Nanobody variants against a Zf-HC2 domain-containing protein

Target, a Zf-HC2 domain-containing protein from Saccharopolyspora: MYPFHWVPANGRRHASLDKRPWGNAYPSGMVVNTLCSQEVVADATREAWLWTTCDDCNAEARRVAEAVQGAPRLSV

Starting nanobody, numbered sequentially along the chain: DVQLVESGGGLVQPGGSLRLSCAASGFTFSIYLMGWFRQAPGKEREFIGAISLSGSSTYYAVSEKGRFTISRDNSKNTLYLQMNSLRPEDTAVYYCAALVRDNGGGRQLYIVYWGQGTLVTVSS

The predicted pose of the binder on its target:
């Protein structure tokens, strides 16, 4: 299970660590902070999911995925 | 290479103050929650508190009594811990850490990167 989720916005598929309000997807119109350090407005249309992947988000997402392997958890 | 480097530790008298810094490199600092931990001799590593991505929200362990303040400066990739009214029981190695929210629900955080630690000794 990865701590990030993909979000189409601004012509690219980005990734985010932000909580999804219903646990499934970022709804269209939601402001989301991306792993490439942008604030974007989510576009949940089917067409937006066909956009190319943001390279910077992909690189950071791989780094996060590796870092969480076996990482301890903290309950706050 | 991911690095977190703490500094500002040292010997301080009871009642004194110290400001610790944690310099981050090798990752995108501004997208991570950041936290402080400490480990006293013979004890388990203890959570002190955490700060949100922007620095707008802070969380402190239930046992904290308002003596510590966490801040960050994303333009300098640096996390801070201001410690006031220090007591001998605050003697410990202090660690910064990068944290990632567990999106599986609850209030859980992954501790994904650790610093090497800086020693704080509070003694007369």
């Amino acid at each position: 299970m990865y701590p990030f989720h993909w979000v189409p916005a601004n012509g690219r598929r980005h990734a985010s660590l932000d909580k999804r309000p219903w646990g499934n997807a970022y709804p269209s119109g939601m402001v989301v902070n991306t792993l490439c350090s942008q604030e974007v407005v989510a576009d949940a249309t089917r067409e937006a999911w066909l956009w190319t992947t943001c390279d910077d988000c992909n690189a950071e997402a791989r780094r996060v995925a590796e870092a969480v392997q076996g990482a301890p958890r903290l309950s706050v | 290479d991911v690095q977190l480097v703490e500094s500002g530790g040292g010997l301080v008298q009871p009642g004194g103050s110290l400001r610790l810094s944690c310099a981050a490199s090798g990752f995108t600092f501004s997208i991570y929650l950041m936290g402080w931990f400490r480990q006293a001799p013979g004890k388990e590593r203890e959570f002190i508190g955490a700060i949100s991505l922007s620095g707008s929200s802070t969380y402190y362990a239930v046992s904290e009594k308002g003596r510590f303040t966490i801040s960050r400066d994303n333009s300098k990739n640096t996390l801070y811990l201001q410690m006031n009214s220090l007591r001998p029981e605050d003697t410990a190695v202090y660690y910064c850490a990068a944290l990632v929210r567990d999106n599986g629900g609850g209030r859980q955080l992954y501790i994904v990167y650790w610093g090497q630690g800086t020693l704080v000794t509070v003694s007369s």

All structures and binding effects here were predicted by computation, and none was measured experimentally.

1. V112W, in the binder's CDR3, was strongly disfavored by the calculation relative to the starting design. Valine had rested against A67 and V68 on a target helix, whereas the tryptophan design could not be placed reliably on the target. The indole was probably too bulky for that space.

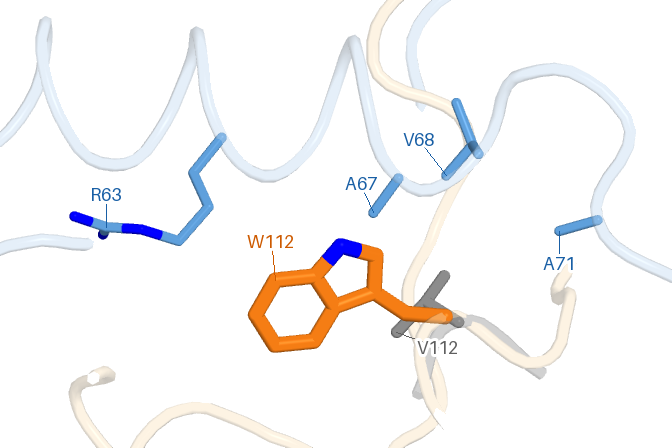
V112W laid onto the earlier design's pose, with the old side chain gray, the new one orange and target R63, A67, V68 and A71 blue. Here and below, any dashes link polar atoms that lie close in one sampled model; the discussion ignores those that don't recur across predictions.

2. With L109E in CDR3, computed binding went down sharply. Leucine had made a backbone-to-backbone hydrogen bond with target L74 and lain against target V76. Glutamate gave no dependable model of the complex, plausibly because a charge was costly beside those nonpolar residues. The starting design remained the running best.

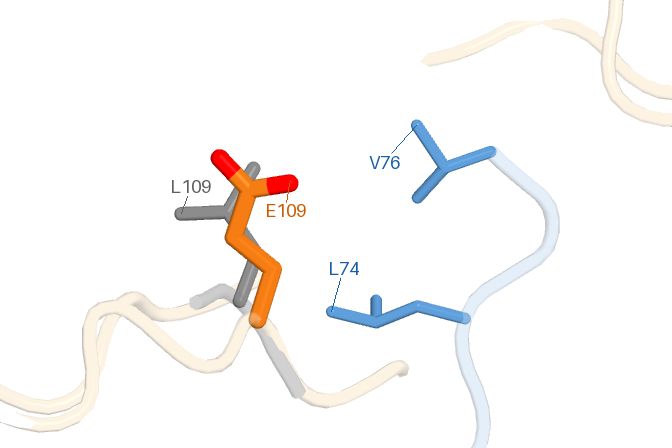
L109E beside target L74 and V76.

3. The predicted effect of N103Y in CDR3 was positive. Asparagine had hydrogen-bonded to the backbone of target P3; tyrosine instead leaned on target K19, whose long aliphatic stretch can suit an aromatic ring. In CDR1, binder T28 also gained a backbone hydrogen bond to target E60, and binder Y32 settled against the same glutamate. Either region may have contributed. This design became the running best.

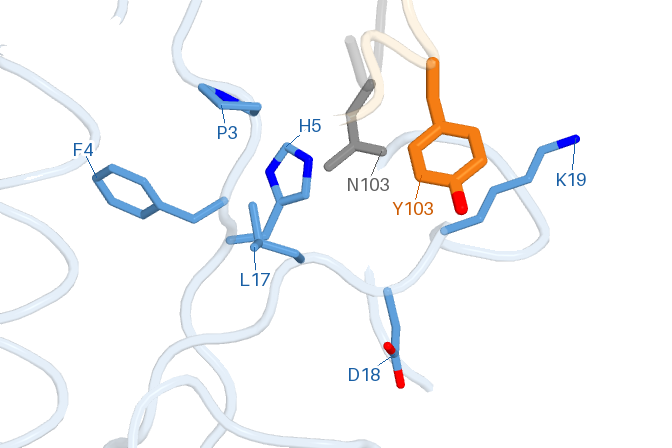
N103Y among target P3, F4, H5, L17, D18 and K19.

4. G26Y in CDR1 left computed binding essentially unchanged. Glycine and tyrosine each only grazed target R63, so the added ring apparently found little to engage at the edge of the interface. The substitution was not kept.

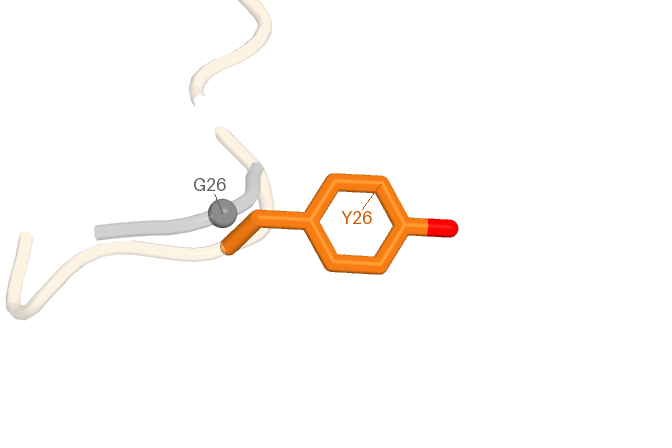
G26Y, with no target residue near enough to be drawn.

5. I111L in CDR3 had a large negative predicted effect. Isoleucine had nestled against target P72 and L74 while its backbone hydrogen-bonded to that of P72. With leucine, the binding orientation was uncertain. Since the two residues are the same size, the result suggested that shape mattered, perhaps because isoleucine's beta branch supported an extended backbone.

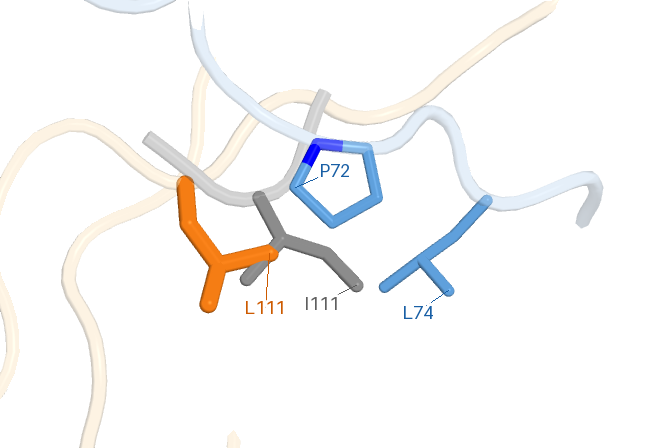
I111L next to target P72 and L74.

6. The calculation strongly disfavored D102L in CDR3. Aspartate had formed a salt bridge with target R73, which leucine exchanged for nonpolar contact with target M1 and P3. Binder R107 gained contact with target V76, but binder Y110 lost its hydrogen bond to target R73, and binder I31 and V100 lost contact with target S37 and P3, respectively. The new packing seemed a poor replacement for the polar network around the target arginine.

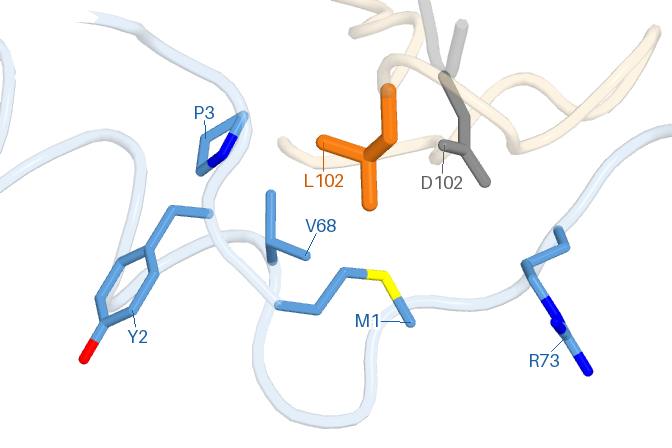
D102L with target M1, Y2, P3, V68 and R73.

7. Computed binding went down steeply with R101L in CDR3, and no trustworthy arrangement of the complex emerged. Arginine had only brushed target P3, so its contacts did not explain the loss.

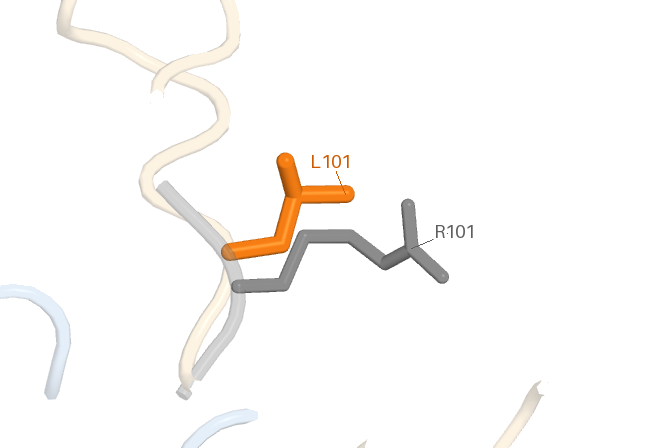
R101L, with no target residue within drawing distance.

8. Y103G and Q108W, made together in CDR3, were heavily disfavored by the calculation. Tyrosine had lain against target K19, while glutamine had both hydrogen-bonded to and rested on target R73. The new design had no reliable placement. Glycine may have loosened the loop, or tryptophan may have crowded the target strand, but the two effects could not be separated.

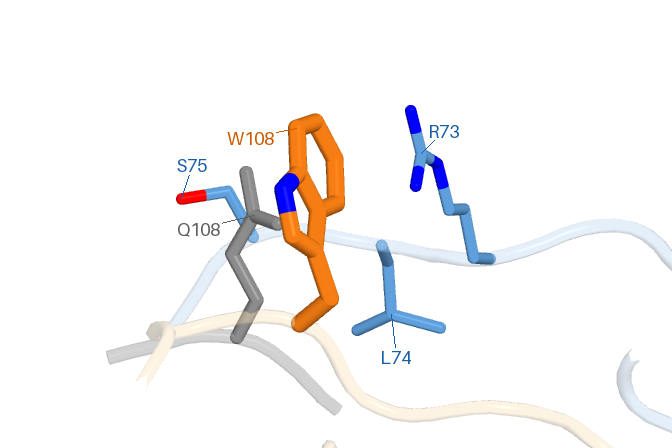
Q108W alongside target R73, L74 and S75.

9. For Y103H, the predicted effect was negative. Histidine gave up tyrosine's contact with target K19, hydrogen-bonded to target H5 and the backbones of P3 and L17, and sat against P3 and H5. Like the original asparagine, it made hydrogen bonds yet ranked below tyrosine, possibly because those bonds did little more than replace bonds to water. The running best kept Y103.

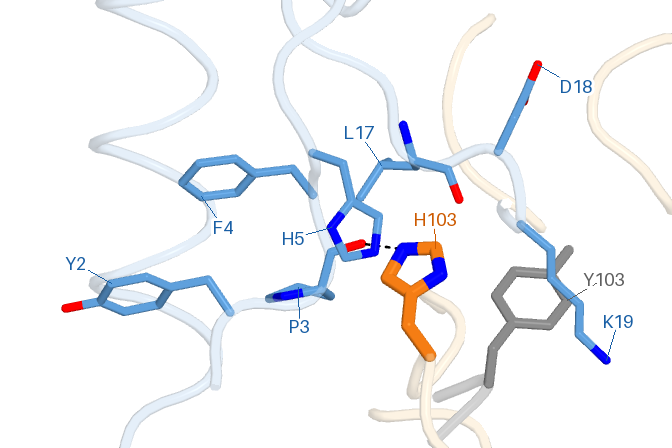
Y103H surrounded by target Y2, P3, F4, H5, L17, D18 and K19.

10. R101T sent computed binding far down. Arginine's marginal contact with target P3 again offered no explanation, and the threonine design could not be positioned with confidence. Since both a nonpolar and a small polar replacement fared badly, arginine may have helped maintain the shape of CDR3.

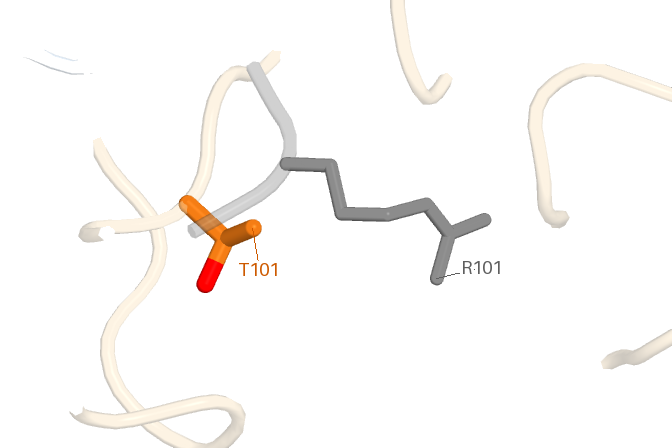
R101T, with no target residue close enough to appear.

11. F27Y in CDR1 was disfavored by the calculation. Both rings made only glancing contact with target E60 and R63, leaving the cost of the added hydroxyl unexplained. Phenylalanine was retained.

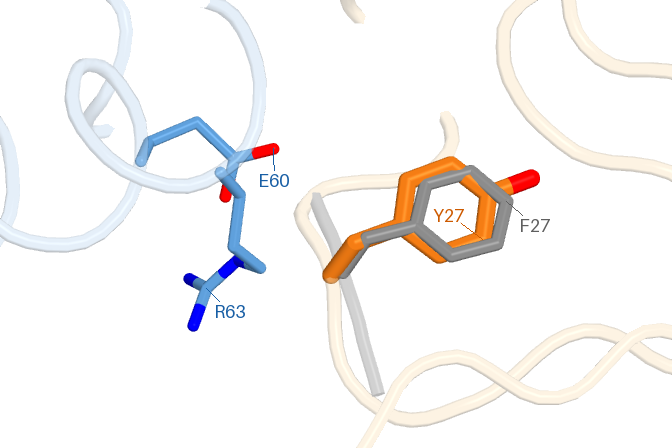
F27Y near target E60 and R63.

12. Computed binding went up with V112L. In the running best, valine had contacted only target A67, whereas leucine reached across V64, A67 and V68 on one face of the helix. Taken with the tryptophan design, this suggested room for a somewhat longer aliphatic side chain, though not for a large rigid ring. The design carrying N103Y and V112L became the running best.

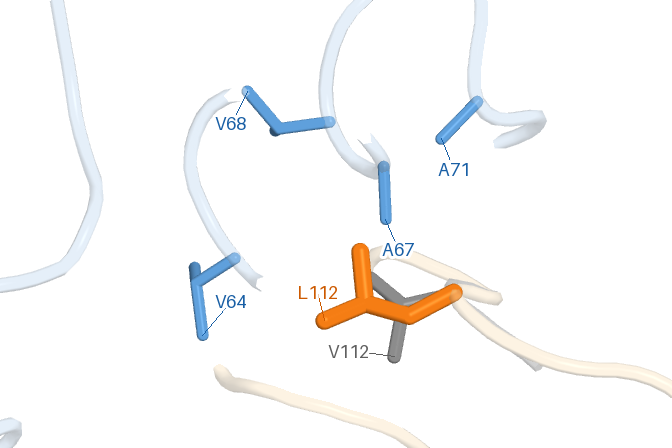
V112L facing target V64, A67, V68 and A71.

13. Combining Y103G with Q108Y had a strongly negative predicted effect. Glycine lost the contact with target K19 and merely skimmed the target's N-terminal residues and R20. Binder Y108 lay against target R73 and S75 but lacked glutamine's hydrogen bond to R73. Binder T28 also lost its hydrogen bonds to target E60, and binder Y32 traded packing against that glutamate for target L17. Both designs containing Y103G fared badly, but both also replaced binder Q108, so neither position could be blamed alone.

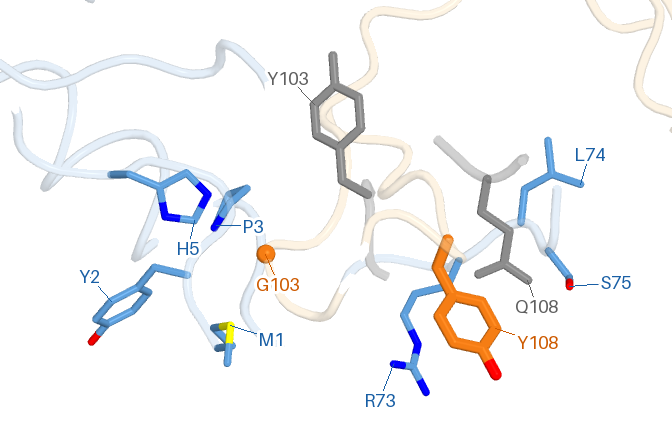
Q108Y and Y103G with target M1, Y2, P3, H5, R73, L74 and S75.

14. With Y110D in CDR3, computed binding went down by a wide margin. Tyrosine had spanned target P3, V68 and R73 and hydrogen-bonded to R73. Aspartate yielded no credible bound arrangement. Although its charge might have complemented the arginine, it was probably too short and polar to replace a ring linking separate parts of the target.

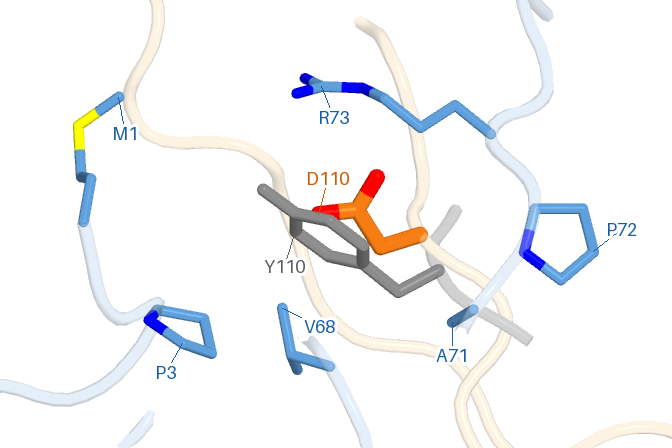
Y110D amid target M1, P3, V68, A71, P72 and R73.

15. The calculation favored the CDR3 pair V100I and R107K. Isoleucine kept valine's contacts with target P3 and L17, and lysine kept arginine's main-chain hydrogen bond with the backbone of target V76. Elsewhere, binder Y32 lost contact with target V64. Isoleucine may have filled its space more fully, but the contacts did not account for the gain, and neither substitution was tested alone. Both were carried into the running best.

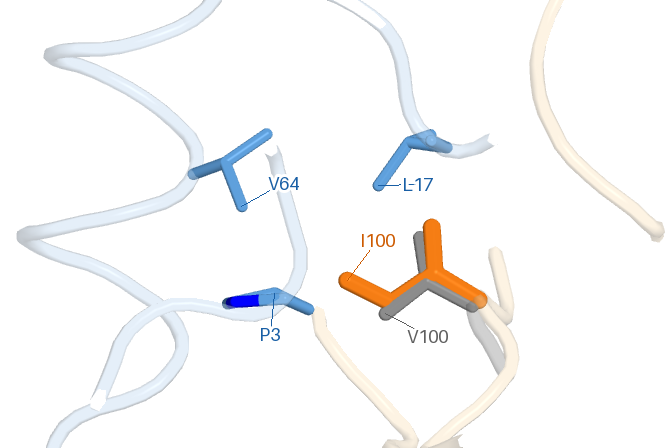
V100I with target P3, L17 and V64.

16. The predicted effect of G26E was roughly neutral. Glutamate, like glycine, scarcely reached target R63, and no salt bridge appeared despite the opposite charges. The running best stayed as it was.

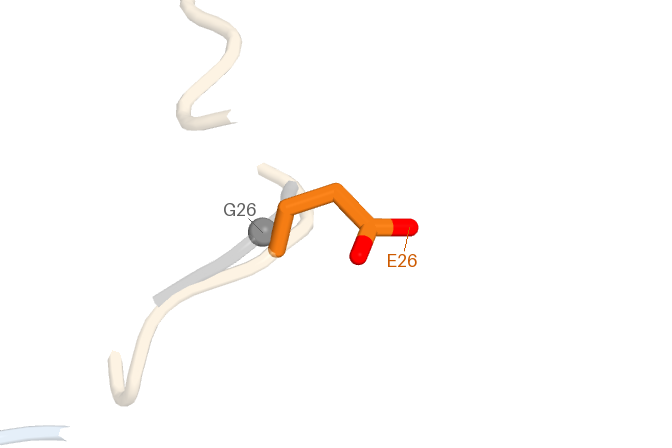
G26E, with no target residue in drawing range.

The best design overall carried V100I, N103Y, R107K and V112L. Its computed binding was far above that of the starting design, and its interface was modelled with confidence.

Final sequence: DVQLVESGGGLVQPGGSLRLSCAASGFTFSIYLMGWFRQAPGKEREFIGAISLSGSSTYYAVSEKGRFTISRDNSKNTLYLQMNSLRPEDTAVYYCAALIRDYGGGKQLYILYWGQGTLVTVSS

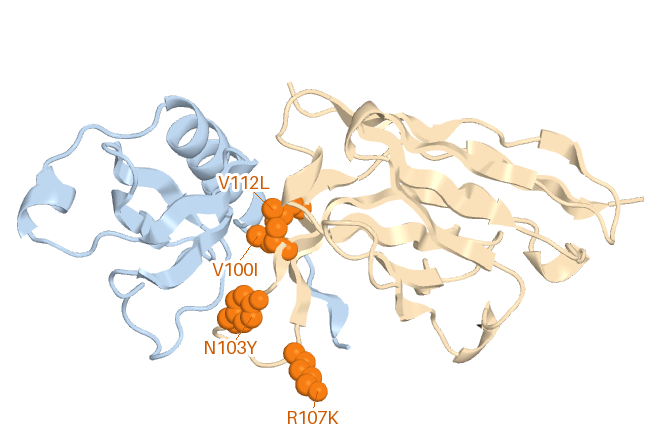
The whole final complex, with the target pale blue, the binder pale orange and side chains that differ from the start as orange spheres.

Against this target, the predictions favored an interface carried mainly by CDR3. Binder K107, L109 and I111 paired through their backbones with target V76, L74 and P72, with a nonpolar side chain preferred at 109 and isoleucine over leucine at 111. Target R73 was best met by an acid at binder 102 and hydrogen bonds from binder Q108 and Y110. Medium aliphatic side chains suited binder 112, against the target helix, and appeared to suit binder 100, against target P3 and L17. Tyrosine was the best residue tried at binder 103, beside target K19. In CDR1, binder T28, S30, I31 and Y32 added hydrogen bonds and packing around target L35, S37 and E60, although these positions were not varied.

The predictions argued against tryptophan at binder 112, acids at 109 or 110, loss of the acid at 102, and glycine at 103 combined with an aromatic residue at 108. They also favored keeping binder R101 and F27 despite their minimal contact with the target, while neither substitution at binder 26 offered a computed advantage.